Scientist: The target is a Streptomyces S1 RNA-binding domain-containing protein: MTEPRPTGPTPDDRRRAFMRTLRRGQHVTGTVTALPDFGVTFVDLGGCTAIINFPELSWRPFDHPSDIVSVGQVITARVIDVDLTRDRVSLSLKALSEDPTRAATTQTGRTVTGTSEQTG

The starting nanobody, numbered sequentially along its chain, is: QVQLVETGGGLVQPGGSLRLSCAASGFTFSYYDHGWARQVPGKGLEWVSYIFNDGSPYYQDSVKGRFTISRDNAKSTVYLQMNSLKPEDTAVYYCATVRILVDEPRAEISWGQGTQVTVSS

How does it sit?

Colleague: Every structure and binding outcome here is computed rather than measured. In CDR3, Ile100 rests on target Val40 and Phe42, Pro105 on target Phe42, and Val102 on target Thr49. Ile109 and framework Trp47 meet target Phe38. In CDR2, Phe52, Asn53 and Tyr58 touch target Asn53, Arg86 and Pro55, respectively. CDR1's Asp33 forms a salt bridge with target Arg88.

Scientist: Is the interaction likely to be reinforced by Asn53→Asp with Pro105→Ala?

Colleague: No, likely left about as is. Asp53 adds salt bridges to target Arg86 and Arg88, Ala105 still touches target Phe42, and a like-charge pairing between binder Asp54 and target Asp81 disappears. That attractive chemistry brings no net gain, so the start remains the running best.

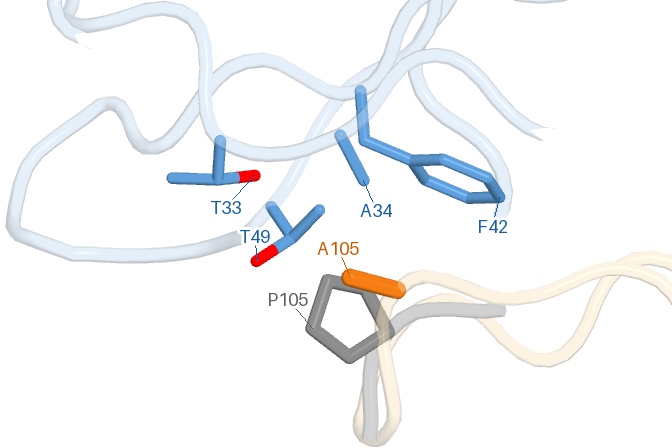
Pro105→Ala near target Phe42 and Thr49, with the old side chain gray, the new orange and target residues blue. Each close-up shows one of several predicted models, with close polar atoms joined by dashes; a bond that most other predictions lack is treated as absent in the text.

Scientist: Evaluate Arg106→Tyr with Ile109→Leu: better binder, worse, or equivalent?

Colleague: A far worse binder, by prediction. Arg106 only grazes target Phe42, while Ile109 lies against target Phe38. The variant cannot be placed reliably, so its contacts offer no explanation.

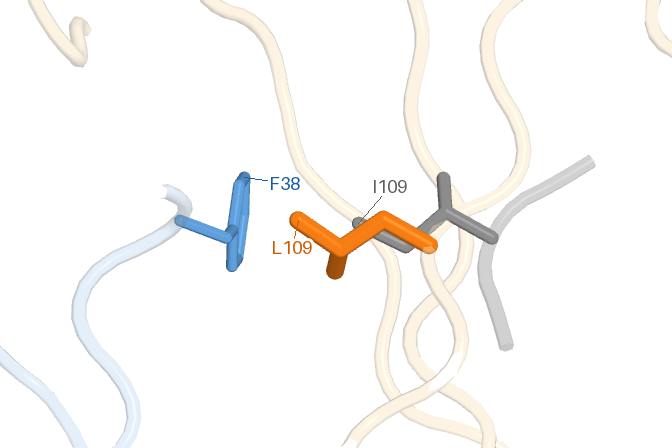
Ile109→Leu beside target Phe38.

Scientist: Does binding survive Asp33→Glu with Asn53→Asp intact?

Colleague: Yes, predicted binding is about unchanged. The longer Glu33 keeps the bridge to target Arg88 and reaches target Phe38, while Asp53 bridges to both arginines again. Phe52 gains packing, but Tyr58 leaves target Pro55, so the changes may cancel. Neither edit is kept.

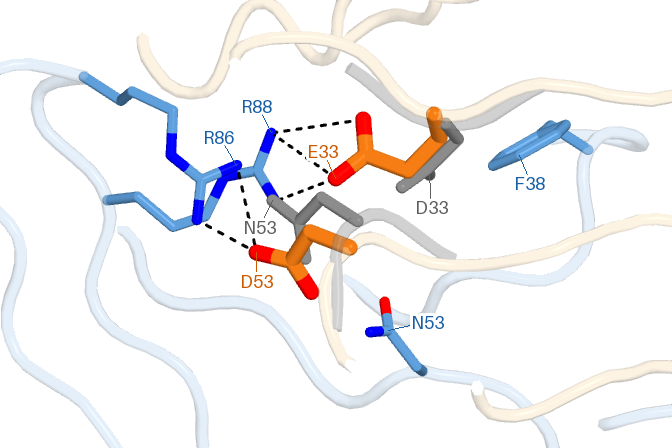
Asp33→Glu and Asn53→Asp near target Phe38, Arg86 and Arg88, with the old binder overlaid on the new pose.

Scientist: Tell me plainly whether Asp33→Ile with Asn53→Tyr helps or harms.

Colleague: It harms predicted binding, and no dependable pose emerges. Isoleucine cannot form the salt bridge to target Arg88, and tyrosine adds bulk near target Arg86. Either could be responsible.

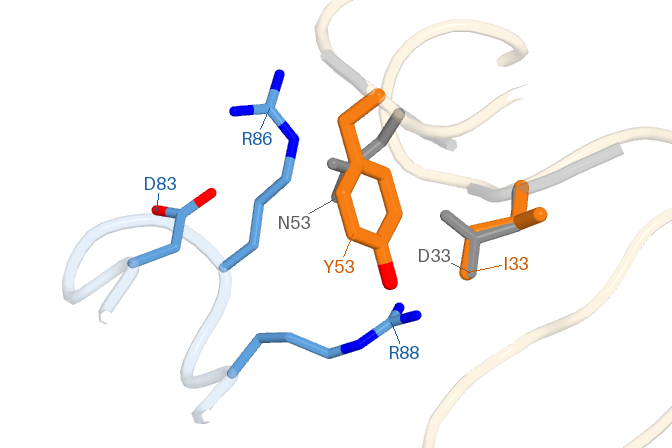
Asp33→Ile and Asn53→Tyr overlaid on the earlier pose, near target Arg86 and Arg88.

Scientist: What affinity change is expected for Phe52→Leu with Tyr58→Ser?

Colleague: An expected decrease, with the binder's placement uncertain. This step removes the CDR2 rings that lie on target Asn53 and Pro55, and smaller side chains may cover that surface poorly.

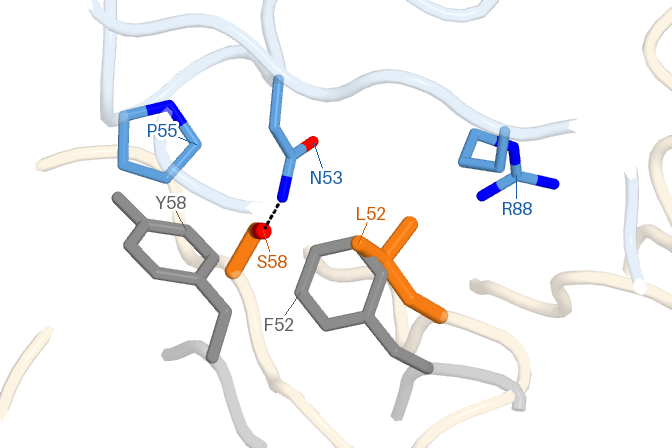
Phe52→Leu and Tyr58→Ser beside target Asn53 and Pro55.

Scientist: Is Ile109→Gly likely to reinforce the interaction?

Colleague: No, it likely undermines it, and the pose becomes unclear. Glycine removes the side chain touching target Phe38 and loosens the backbone, so isoleucine probably supplies packing, loop support or both.

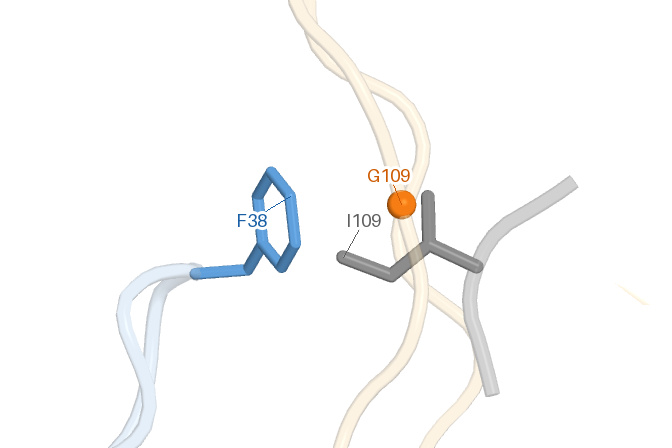
Ile109→Gly beside target Phe38.

Scientist: Is the binder better, worse or equivalent with Ile100→Glu and Ala107→Gly?

Colleague: Predicted to be worse, without a trustworthy pose. Glutamate would bring a charge against hydrophobic target Val40 and Phe42, where shedding water is costly. Ala107 only brushes target Phe42, but glycine there could slacken CDR3.

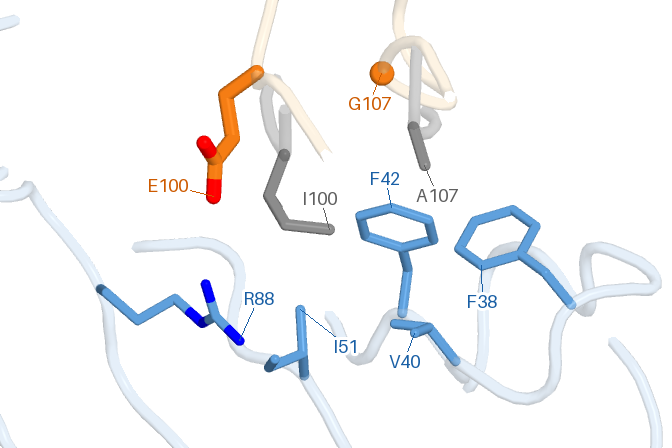
Ile100→Glu and Ala107→Gly overlaid on the earlier pose, near target Val40 and Phe42.

Scientist: Does binding survive Pro105→Ala alone?

Colleague: Yes, and it is predicted to improve, making this the running best. Alanine keeps proline's contact with target Phe42. Binder Asp54 again parts from target Asp81, but binder Asp103 approaches target Asp12, so the contacts don't clearly explain the gain. Asn53→Asp apparently offsets this benefit in the first step.

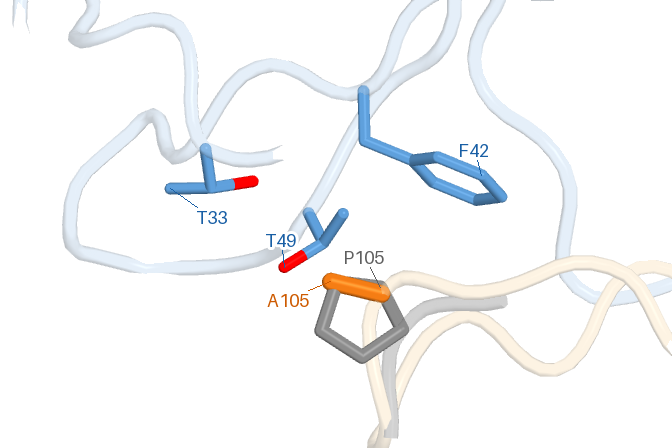
Pro105→Ala among target Thr33, Phe42 and Thr49.

Scientist: Does Asp33→Glu with Tyr58→Ile help or harm?

Colleague: It greatly harms modelled binding and leaves no credible pose. In the running best, Tyr58 spans target Phe38, Phe54 and Pro55. Since Glu33 is tolerated in an earlier pairing, losing the ring is the likelier cause.

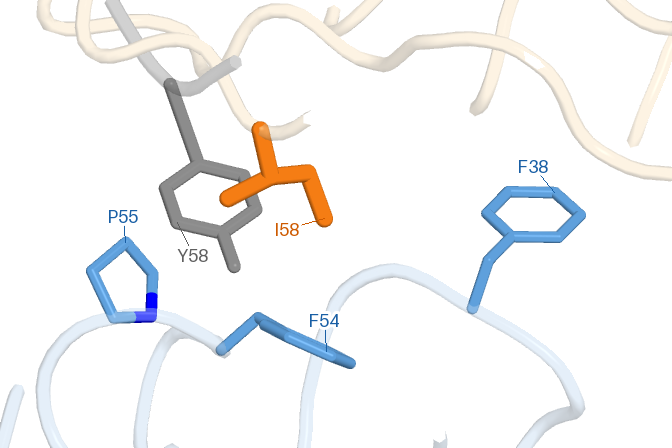
Tyr58→Ile near target Phe38, Phe54 and Pro55.

Scientist: What is the expected affinity change for Asn53→Tyr with Tyr58→Trp?

Colleague: A predicted decrease. Tyr53 stays on target Arg86, adds target Arg88 and hydrogen-bonds to target Asp81. Trp58, however, keeps target Phe54 while losing target Phe38 and Pro55. The larger ring may fit poorly, though Tyr53 also appears in an earlier weaker variant.

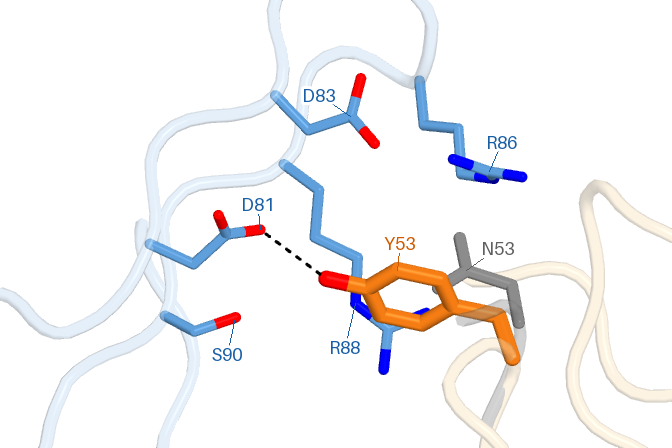
Asn53→Tyr near target Asp81, Arg86 and Arg88.

Scientist: Are Val102→Tyr and Ala105→Gln likely to reinforce the interaction?

Colleague: No, it is likely undermined. Both positions keep their packing partners, Tyr102 adds a hydrogen bond to the backbone of target Asp87, and Gln105 adds one to target Thr33. But Tyr58 slips off target Pro55 and Ile100 off target Val40, suggesting that the new bonds come at the expense of hydrophobic fit.

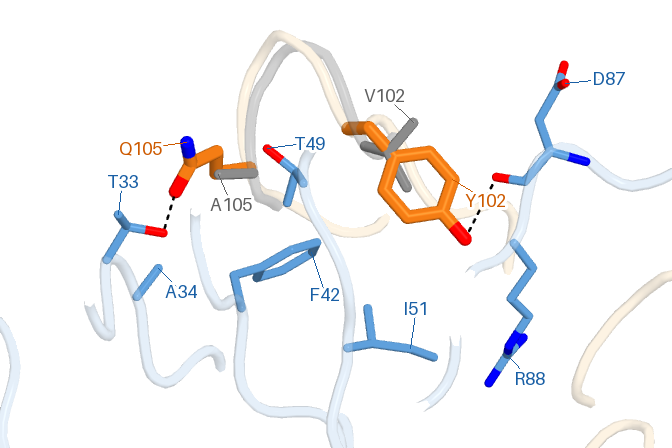
Val102→Tyr and Ala105→Gln near target Thr33, Phe42, Thr49 and Asp87.

Scientist: Evaluate Phe52→Tyr with Ala107→Phe: better, worse, or equivalent?

Colleague: A far better binder in the prediction, and the new running best. Tyr52 retains the ring's contacts with target Asn53 and Pro55 and, now bearing a hydroxyl, hydrogen-bonds to the backbone of target Gly39 and Phe54. Where alanine hardly reaches, Phe107 covers target Pro36, Val40 and Phe42. Both edits plausibly contribute.

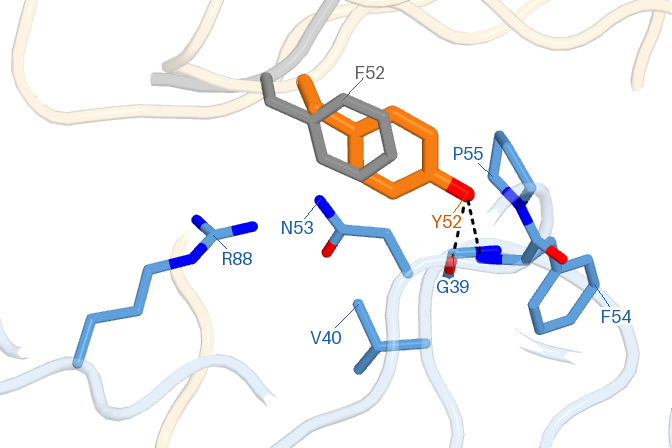
Phe52→Tyr among target Gly39, Asn53, Phe54 and Pro55.

Scientist: Does binding come through Ile100→Arg intact?

Colleague: No, it is predicted to weaken sharply, with no settled pose. A long, charged side chain probably suits target Val40 and Phe42 poorly, and nearby target Arg88 may repel it.

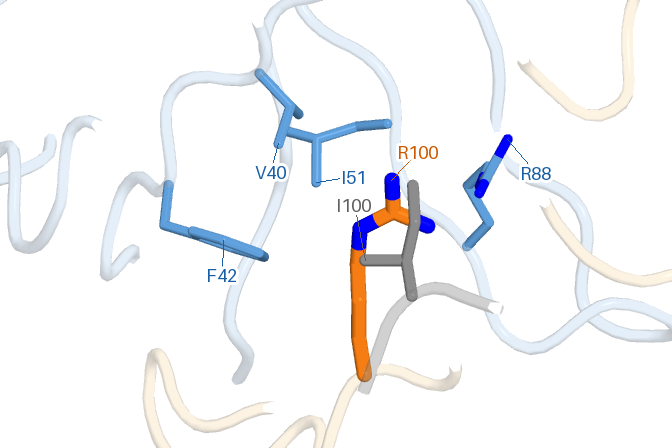
Ile100→Arg near target Val40, Phe42 and Arg88.

Scientist: Plainly, does Tyr58→Phe with Val102→Gly help or harm?

Colleague: It harms computed binding. Phe58 trades target Phe38 for target Phe62, Gly102 scarcely reaches target Thr49, and Phe107 loses target Val40. Losing valine's packing may matter, but its effect can't be separated from that of the missing hydroxyl.

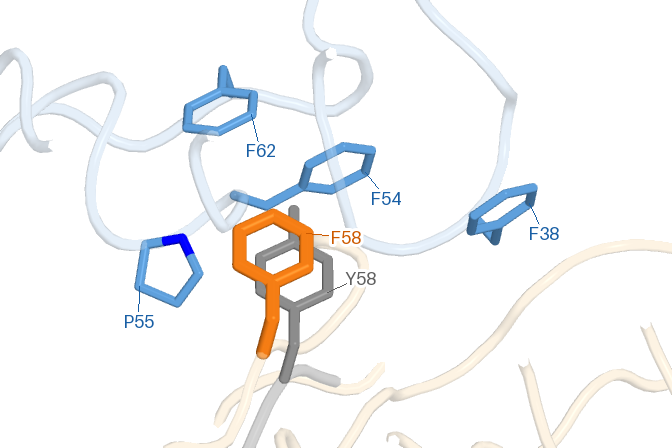
Tyr58→Phe near target Phe38, Phe54, Pro55 and Phe62.

Scientist: How is affinity expected to change with Ile100→Val and Asp103→Gln?

Colleague: It is expected to increase, and both edits join the running best. Val100 gives up target Val40 but stays on target Phe42. Whereas Asp103 only skims target Arg15, Gln103 lies against it and hydrogen-bonds to the backbone of target Thr49 and Asp87. Tyr58 also gains a hydrogen bond to the backbone of target Phe62. Glutamine's reach and donor amide may explain the gain, though neither edit appears alone.

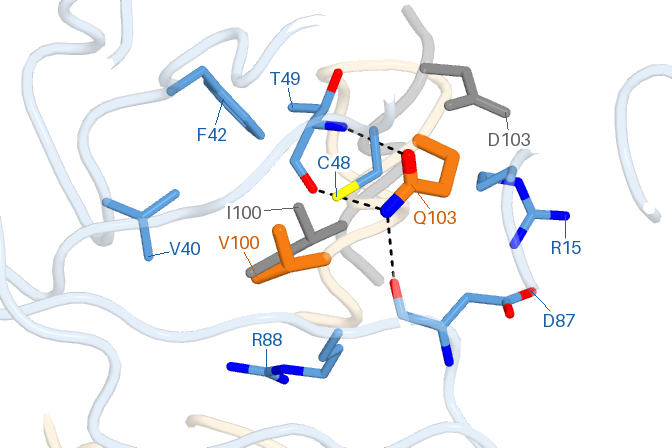
Ile100→Val and Asp103→Gln near target Arg15, Phe42, Thr49 and Asp87.

Scientist: Is the interaction likely to be reinforced by Phe107→His?

Colleague: No, likely undermined. Phe107 now covers target Pro36, Phe38, Val40 and Phe42. Histidine keeps most of that, but exchanges packing on target Val40 for a hydrogen bond to its backbone. This greasy patch seems to prefer the nonpolar ring.

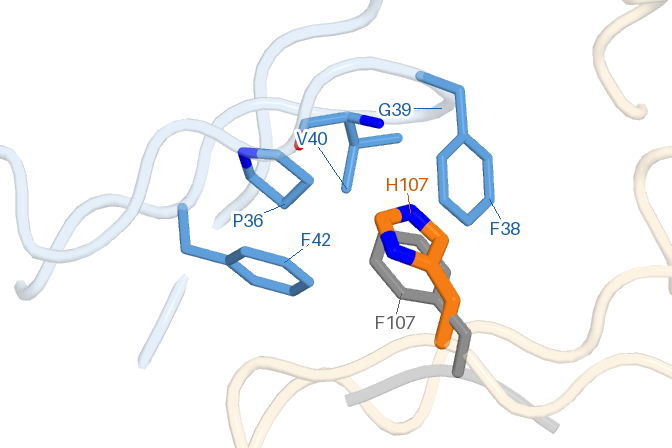
Phe107→His among target Pro36, Phe38, Val40 and Phe42.

Scientist: Which design is best overall?

Colleague: The one carrying Phe52→Tyr, Ile100→Val, Asp103→Gln, Pro105→Ala and Ala107→Phe. Its interface is confidently modelled, and it is predicted to bind far better than the start: QVQLVETGGGLVQPGGSLRLSCAASGFTFSYYDHGWARQVPGKGLEWVSYIYNDGSPYYQDSVKGRFTISRDNAKSTVYLQMNSLKPEDTAVYYCATVRVLVQEARFEISWGQGTQVTVSS

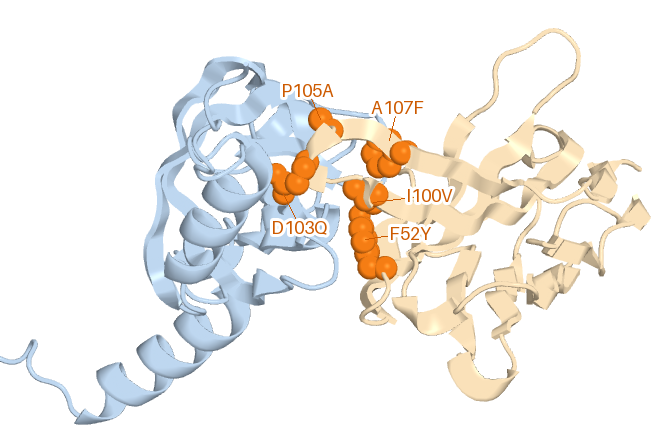
The final complex, with the target pale blue, the binder pale orange and changed side chains as orange spheres.

Scientist: What does this target want from a binder?

Colleague: The predictions favor nonpolar cover over target Pro36, Phe38, Val40 and Phe42, supplied by binder Phe107, Trp47, Ile109, a small Ala105 and an aliphatic residue at 100. Around that core they favor hydrogen bonds to the target's backbone from Tyr52, Tyr58 and Gln103, with Val102 resting on target Thr49. Several of these preferences rest on paired edits.

They disfavor charge at binder position 100, histidine at 107 and glycine at 109, and every variant replacing Tyr58 fares worse. Extra salt bridges from binder position 53 bring no evident benefit, and new hydrogen bonds seem to pay only when the hydrophobic fit is largely preserved.